# Redesigning a minibinder for holo-[acyl-carrier-protein] synthase

The target is holo-[acyl-carrier-protein] synthase from Clostridium beijerinckii, an enzyme that attaches phosphopantetheine to acyl carrier protein. The site spans helices and loops, mixing hydrophobic side chains with charged ones, notably arginines.

Target sequence: MIIGIGTDIIEISRIERAIQRTNTFIERSFTCNEIAYFKLKGFKGNVVAGNFAAKEAISKAIGTGFRGFGLKDIEILRNELGKPIVNLSDKIYNLLEIKEFNMHVSISHSNENAIAYAVMEAI

Starting binder, a helical protein of 65 residues: MSKEEVIKEAKELIKELKKKGNLSFLELYFIEEGEEDVEKVKKGEMSPEELIDAMIFLYDFIMEQ

This is the structural model for those sequences.
């Protein structure tokens, strides 16, 4: 049963400017595993923007936004086929009444924007 | 700038950002982290230079959207 859906779109240039202007954006928005993944991908703006959009979409699928947790509580990595894999911190699970669910994410981009869809599915 | 001047300017910036209106939950979350950063600098747990960098991030995130 689908219990939540979220989407987000973000301008890649906004992400690129944030990366250039401050170290705090990357340090506060992403886990060390995500940063390692970005380094592997050449720190391309579309990859970073995709992960950022995915975190926003997940917060909307949860239905609270970033209330009681932050961007580093949501980790987006890739499996060997390139599929986005979502890891949520215990902080998020402790805030939710429903503890048994799958979080599915799809990420796409154009030259200018990254978009993410998130689907929260009850087990 | 002295530690005290950086703290004062960061507090003033945060106060002004709170006045923007229609702040998202994520914007409010980063404002709360910015308030925590000010306290960390007071305790010597964070440098004034790191607070300046965090305030640039906070301003850009909230005002440049």
């Amino acid at each position: 049963m689908i219990i939540g859906i979220g989407t987000d779109i973000i301008e890649i240039s906004r992400i690129e400017r944030a990366i250039q202007r401050t170290n705090t954006f990357i340090e506060r928005s992403f886990t060390c595993n995500e940063i390692a993944y970005f380094k592997l991908k050449g720190f391309k703006g579309n990859v970073v923007a995709g992960n950022f959009a995915a975190k926003e979409a997940i917060s909307k699928a949860i239905g609270t936004g970033f209330r009681g947790f932050g961007l580093k509580d949501i980790e987006i990595l890739r499996n060997e086929l390139g599929k986005p894999i979502v890891n949520l911190s215990d902080k998020i699970y402790n805030l939710l009444e429903i503890k048994e669910f799958n979080m599915h994410v799809s990420i796409s981009h154009s030259n200018e924007n990254a978009i993410a869809y998130a689907v929260m599915e009850a087990i | 700038m002295s530690k005290e001047e950086v703290i004062k300017e960061a507090k003033e910036l945060i106060k002004e950002l709170k006045k923007k209106g229609n702040l998202s939950f994520l914007e409010l979350y980063f404002i709360e982290e910015g308030e925590e950063d000010v306290e960390k600098v007071k305790k010597g747990e964070m440098s004034p230079e790191e607070l300046i960098d965090a305030m640039i991030f906070l301003y850009d995130f909230i005002m440049e959207q």

Every structure and outcome here is computed, and none rests on a binding measurement. Each design adds mutations to the current lead, the best design so far, beginning with the starting binder.

## 1. Positions 29, 54, 60 and 61

The binder changes Y to I at position 29, A to Y at 54, D to E at 60 and F to Q at 61. Originally, Y29 touches target G70, A54 grazes T24, D60 forms a salt bridge with R21, and F61 rests on F52.

The modelled interface deteriorates. The binder sits differently, with I29 on target F25, Y54 on R21 and Q61 hydrogen-bonded to R14. These contacts may not repay the lost salt bridge and aromatic packing.

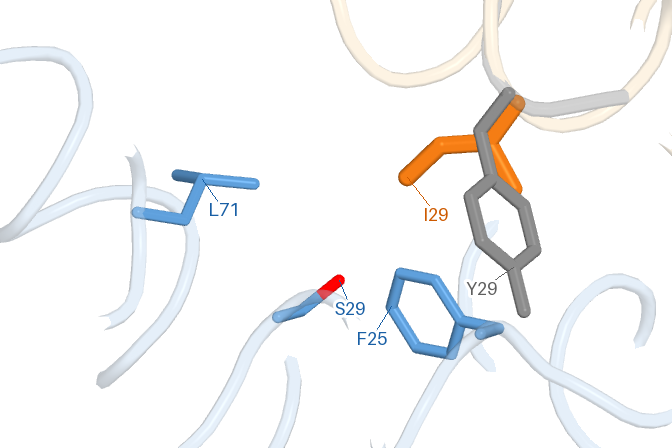
Y to I at position 29 near target F25, S29 and L71, with the old binder overlaid on the new pose (old side chain gray, new orange, target residues blue). Each close-up shows one of several predicted models, with close polar atoms joined by dashes; some don't hold up in repeat predictions, and the text doesn't count them.

## 2. Positions 29, 30, 46 and 65

This design combines Y to I at position 29, F to S at 30, M to D at 46 and Q to D at 65. The original residues touch target G70, L71, R28 (faintly) and R14, respectively.

The set is computed to be very unfavorable. No reliable pose emerges, possibly because two aromatic contacts go at once.

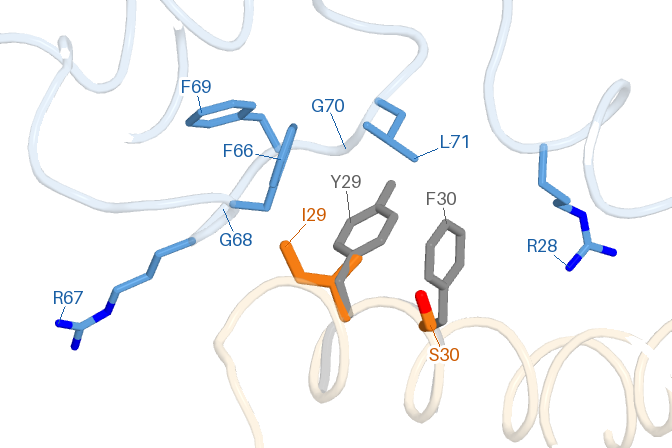
Y to I at position 29 and F to S at 30, overlaid on the earlier pose near target F66, G70 and L71.

## 3. Position 26

The only mutation is L to A at position 26, in the binder's second helix, where leucine lies against target F66 and L71.

The modelled interaction gets much stronger, and this design becomes the current lead. A26 fits against target F52 and L71 and makes a backbone hydrogen bond to E56. Binder F25 gains its own backbone bond to target E56 and touches S59 and K60. The smaller side chain probably lets the helix settle closer, outweighing lost bonds from binder E33 and D53 to target R28 and T22.

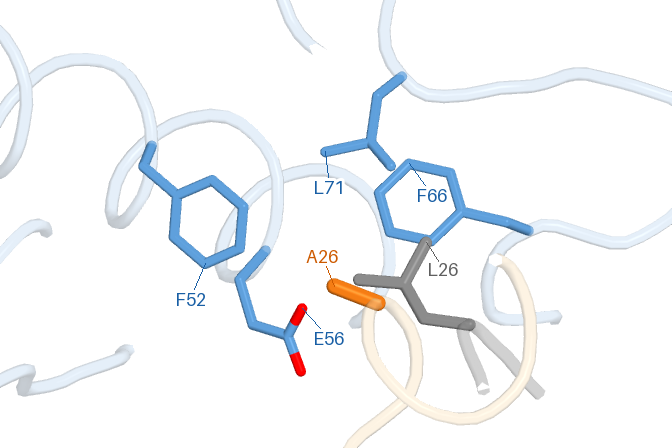
L to A at position 26, with target F52, E56, F66 and L71.

## 4. Position 28

With A26 in place, the binder changes L to H at position 28, which has no persistent target contact.

The mutation is expected to hurt. Histidine makes no lasting contact either, but binder F25 shifts and binder F30 leaves target F52, suggesting an indirect effect.

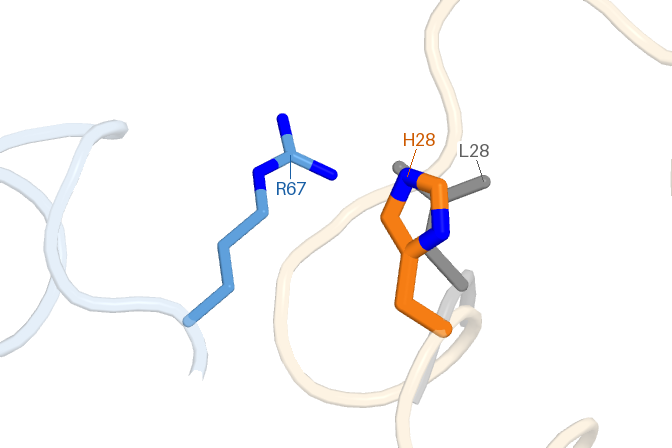
L to H at position 28, with target R67.

## 5. Position 56

In the third helix, I to G at position 56 removes a side chain resting on target R21 and T22.

The modelled interaction gets weaker. Glycine keeps neither contact, and its flexibility may also loosen the helix.

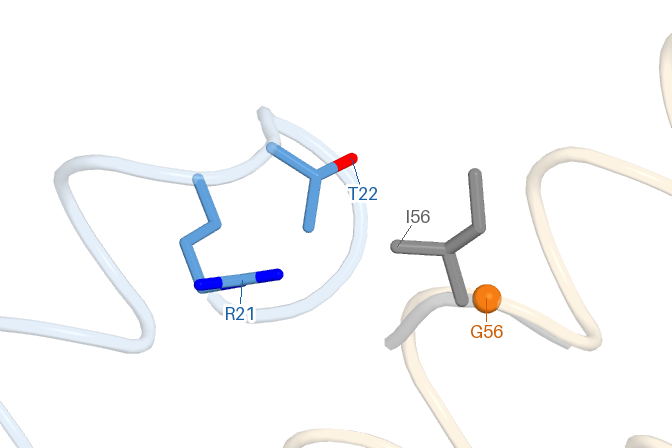
I to G at position 56, with target R21 and T22.

## 6. Positions 27, 33, 57 and 61

The mutations are E to D at position 27, E to K at 33, F to L at 57 and F to Q at 61. In the current lead, E27 pairs with target R14, E33 touches R28, F57 covers target T24 and F25, and F61 nestles among target R14, A18, F25 and F52.

Together they are expected to hurt badly. The binder has no dependable placement, plausibly because two rings are lost and a positive charge is added near target R28.

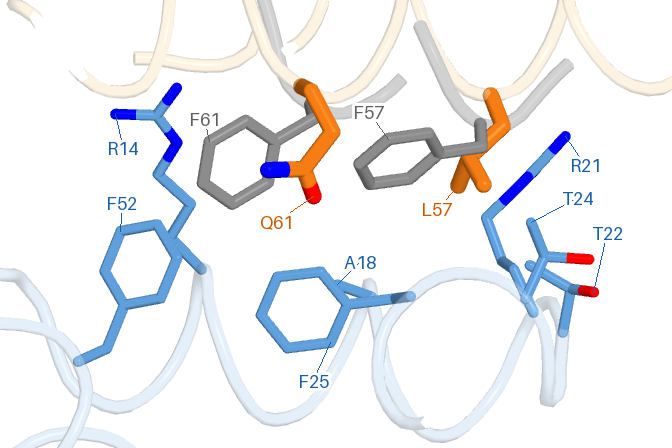
F to Q at position 61 and F to L at 57, with target R14, A18, F25 and F52.

## 7. Position 33

Changing E to Q at position 33 neutralizes a side chain lying against target R28.

The modelled interface is essentially unchanged, and the current lead stays. Glutamine makes the same contact, so the charge seems dispensable here.

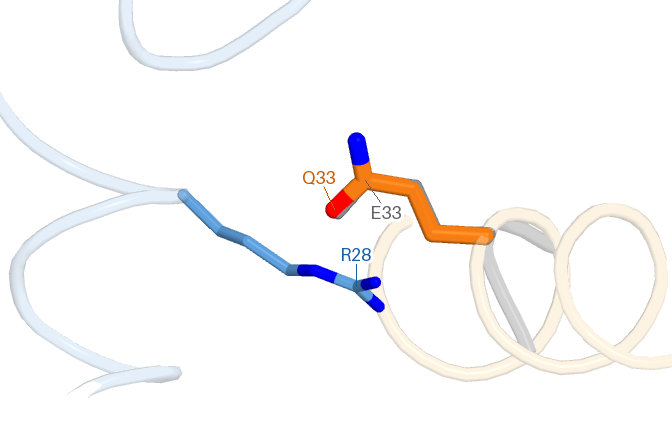
E to Q at position 33, with target R28.

## 8. Positions 27, 32, 61 and 64

The binder takes E to F at position 27, E to A at 32, F to E at 61 and E to D at 64. Beforehand, E27 pairs with target R14, E32 has no stable partner, F61 contacts target R14, A18, F25 and F52, and the E64 backbone bonds to R17.

The modelled interface deteriorates sharply. F27 touches target R14 without a salt bridge, D64 only brushes R21, and E61 loses target F25 and F52. Putting a carboxylate on that hydrophobic patch is one likely cost.

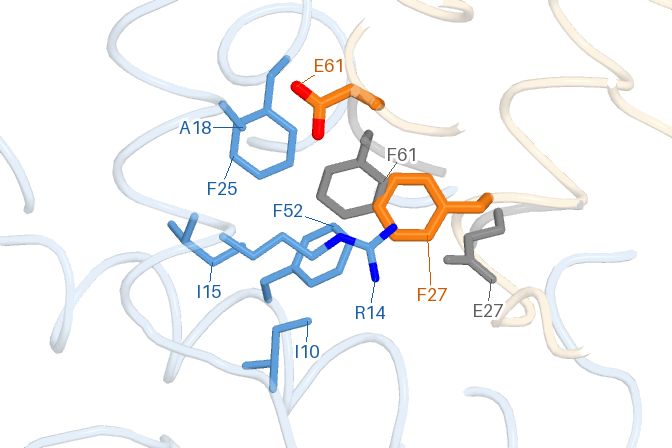
F to E at position 61 and E to F at 27, with target R14, A18, F25 and F52.

## 9. Positions 33, 53, 54 and 56

This design joins E to N at position 33, D to N at 53, A to E at 54 and I to G at 56. Binder E33 touches target R28 and I56 touches R21 and T22, while D53 skims T22 and T24, and A54 skims T24 and R28.

The modelled interface improves, and all four mutations enter the current lead. E54 forms a salt bridge with target R28 and hydrogen bonds to T22 and T24. N53 bonds to target R21, and N33 stays on R28. This polar network probably offsets G56, which is unfavorable alone, though the comparison isolates no single mutation.

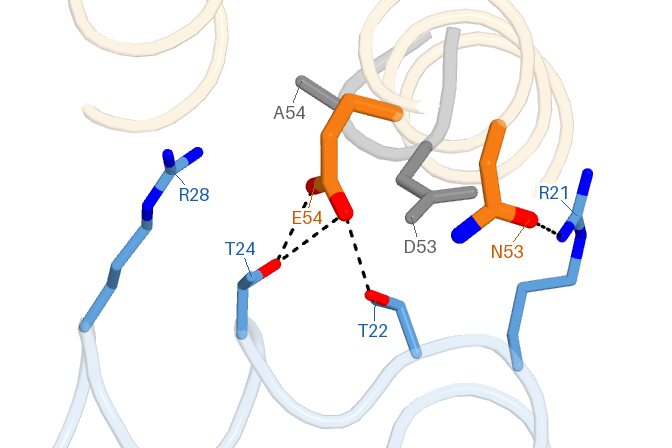
A to E at position 54 and D to N at 53, with target R21, T22, T24 and R28.

## 10. Positions 26, 28, 32 and 54

Next come A to H at position 26, L to M at 28, E to Y at 32 and E to T at 54. A26 meets target F52, E56 and L71, L28 and E32 now touch F66, and E54 links T22, T24 and R28.

The modelled interaction gets much weaker. H26 adds hydrogen bonds and target F66 stays covered, but binder S24 loses its bond to target E56, and T54 scarcely reaches R28. Crowding at 26 and lost reach at 54 could both contribute.

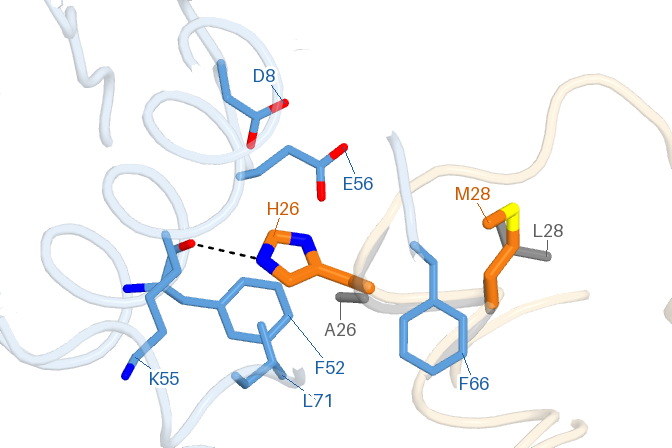
A to H at position 26 and L to M at 28, with target F52, E56, F66 and L71.

## 11. Positions 25, 56, 60 and 61

The mutations are F to Q at position 25, G to E at 56, D to E at 60 and F to T at 61. Binder F25 lies against target S59, F66, F69, G70 and L71. G56 grazes target R21, D60 pairs with it, and F61 contacts R14, A18 and F52.

This combination is computed to be strongly unfavorable. No trustworthy pose results, perhaps because aromatic packing disappears from both helices.

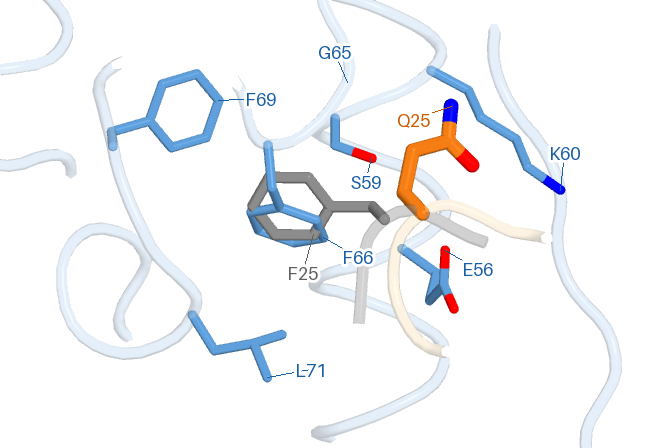
F to Q at position 25, with target S59, F66, F69 and L71.

## 12. Position 32

Here E to T at position 32 replaces a second-helix residue touching target F66.

The modelled interface deteriorates markedly. Threonine keeps that contact, while binder Y29 stops leaning on target R28. The contacts hardly explain so large an effect, although threonine's branched side chain may suit the helix poorly.

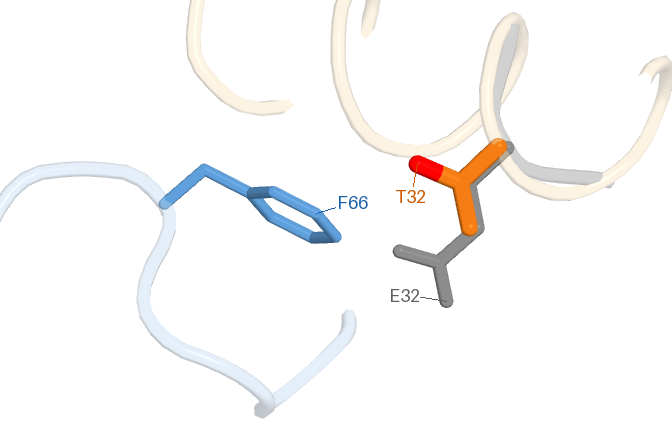
E to T at position 32, with target F66.

## 13. Position 29

The mutation is Y to K at position 29. Tyrosine hydrogen-bonds to the backbone of target R28 and lies against R28, F66, G70 and L71.

Lysine is expected to hurt considerably. It retains only target G70 and L71, suggesting that the broad ring and its hydroxyl help span this surface.

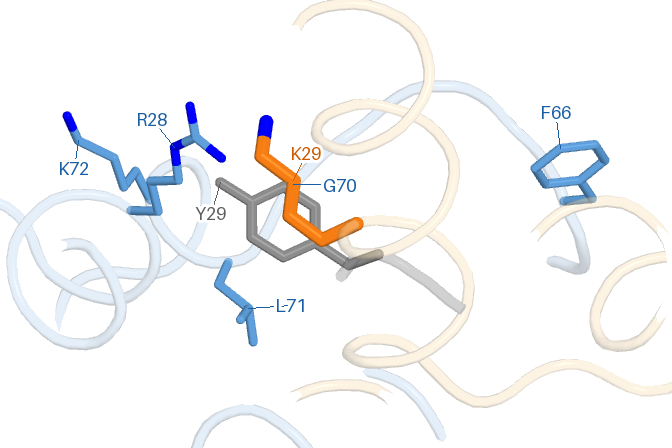
Y to K at position 29, with target R28, F66, G70 and L71.

## 14. Position 54

Changing E to S at position 54 shortens the residue that bonds to target T22, T24 and R28.

The modelled interaction gets far weaker. Serine holds no lasting contact, and binder N53 loses its bond to target R21. This single mutation supports a role for glutamate's length and charge in design 9.

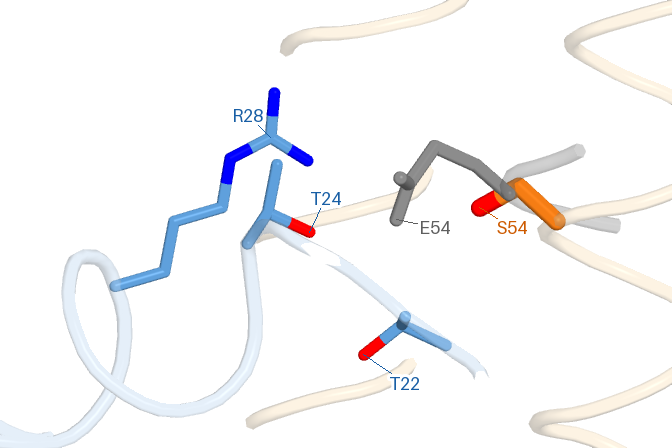
E to S at position 54, with target T22, T24 and R28.

## 15. Positions 25, 53, 57 and 61

The binder changes F to E at position 25, N to D at 53, F to Y at 57 and F to Q at 61. Its F25 meets the target loop around F66, and N53 bonds to R21. F57 covers target A18, R21, T22 and F25, and F61 touches R14, A18 and F52.

The computed result is highly unfavorable. The binder cannot be placed reliably, probably because several hydrophobic contacts turn more polar together.

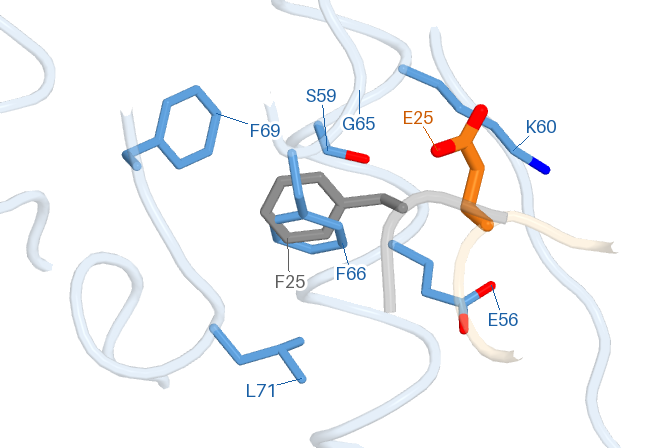
F to E at position 25, with target E56, S59, F66 and L71.

## 16. Positions 28, 33, 53 and 65

This design carries L to K at position 28, N to F at 33, N to D at 53 and Q to R at 65. The outgoing residues contact target F66, R28, R21 and R14, respectively.

The modelled interface deteriorates. K28 and F33 keep their partners, but D53 loses the bond to target R21, and R65 brings positive charge close to R14. Either change could explain the decline.

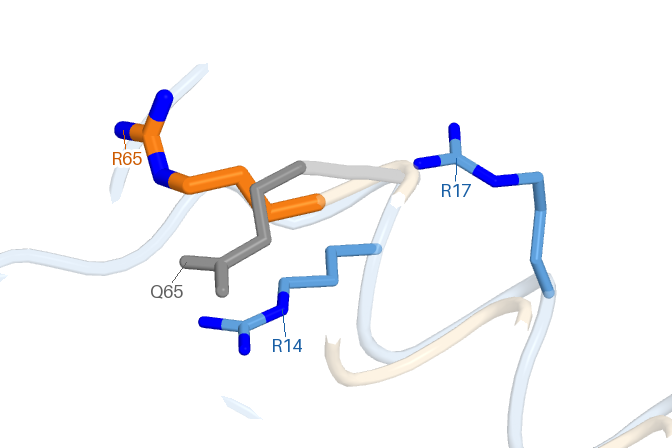
Q to R at position 65, with target R14 and R17.

## 17. Positions 25, 28, 29 and 61

The mutations are F to Y at position 25, L to I at 28, Y to M at 29 and F to Y at 61. The first three positions all touch target F66, while F61 meets R14, A18 and F52.

They are expected to hurt greatly, and no convincing pose is found. The phenylalanine sites may lack room for hydroxyls, or losing the Y29 ring may dominate.

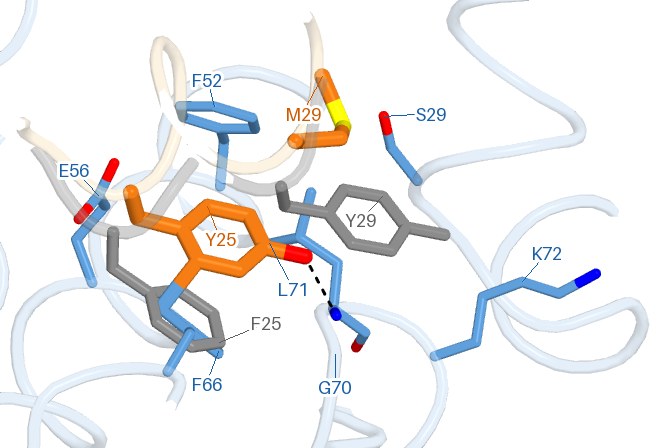
F to Y at position 25 and Y to M at 29, with target E56, F66, G70 and L71.

## 18. Position 26

The binder changes A to K at position 26, where alanine touches target F52 and L71 and bonds through its backbone to E56.

Lysine is computed to be very unfavorable, leaving the pose uncertain. Despite the nearby target glutamate, the space seems too tight for a long side chain, consistent with the leucine and histidine designs.

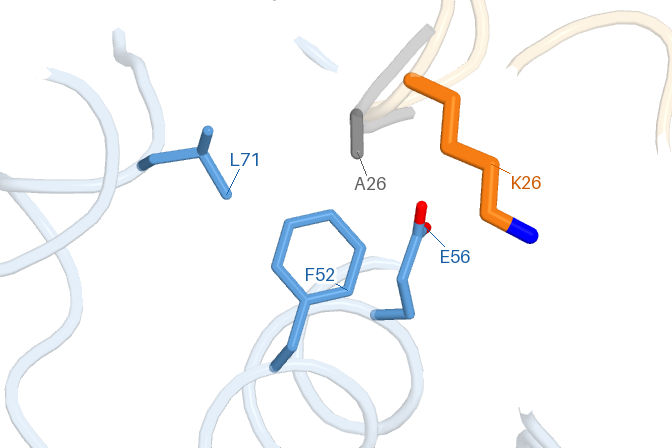
A to K at position 26, with target F52, E56 and L71.

## 19. Position 25

Changing F to N at position 25 replaces the binder ring lying against target S59, F66, F69, G70 and L71.

The modelled interaction gets weaker. Asparagine keeps the backbone bond to target E56, bonds to S59 and touches G65 and F66, but loses F69, G70 and L71. A new hydrogen bond apparently cannot replace the ring's packing.

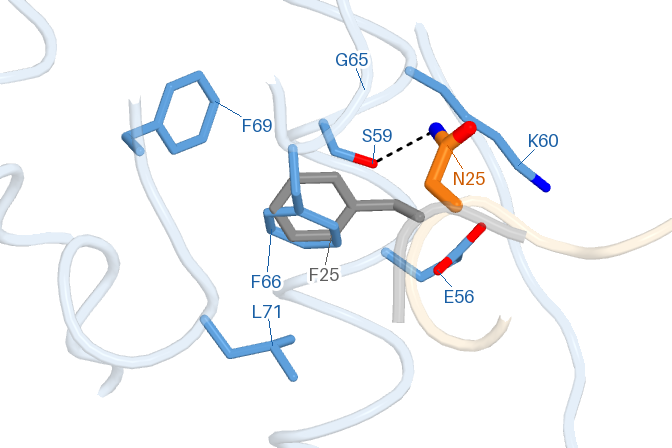
F to N at position 25, with target S59, G65, F66, F69 and L71.

## The resulting binder

Design 9 is the best overall, with a predicted interaction much stronger than the starting binder's and a confidently modelled interface. It carries L to A at position 26, E to N at 33, D to N at 53, A to E at 54 and I to G at 56.

Final sequence: MSKEEVIKEAKELIKELKKKGNLSFAELYFIENGEEDVEKVKKGEMSPEELINEMGFLYDFIMEQ

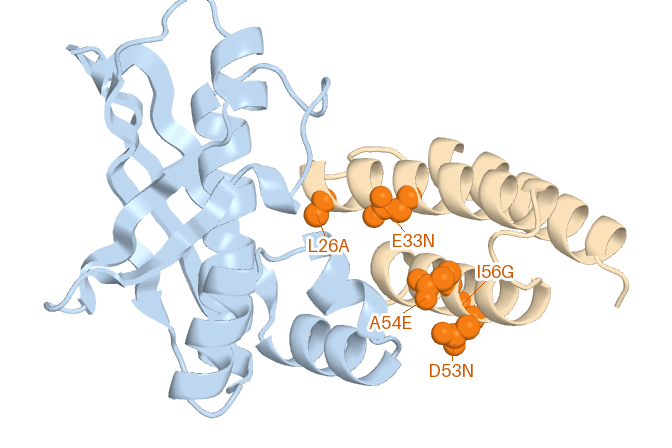
The final complex, with the target pale blue, the binder pale orange and side chains that differ from the start as orange spheres.

## What this target wants

On the binder's second helix, the predictions favor a small residue among aromatic ones. Alanine at 26 appears to let the backbone reach target E56, while binder F25, Y29 and F30 cover the hydrophobic surface around target F52, F66 and L71.

On the third helix, they favor glutamate at 54, long enough to reach target T22, T24 and R28. Phenylalanines at 57 and 61 pack around target A18, although both are tested only in combination with other mutations. Binder E27, D37 and D60 pair with target R14, R28 and R21, respectively.

The predictions argue against bulk at 26, polar replacements for the rings at 25 and 29, threonine at 32 and short side chains at 54. More tentatively, they discourage added positive charge beside the target's arginines.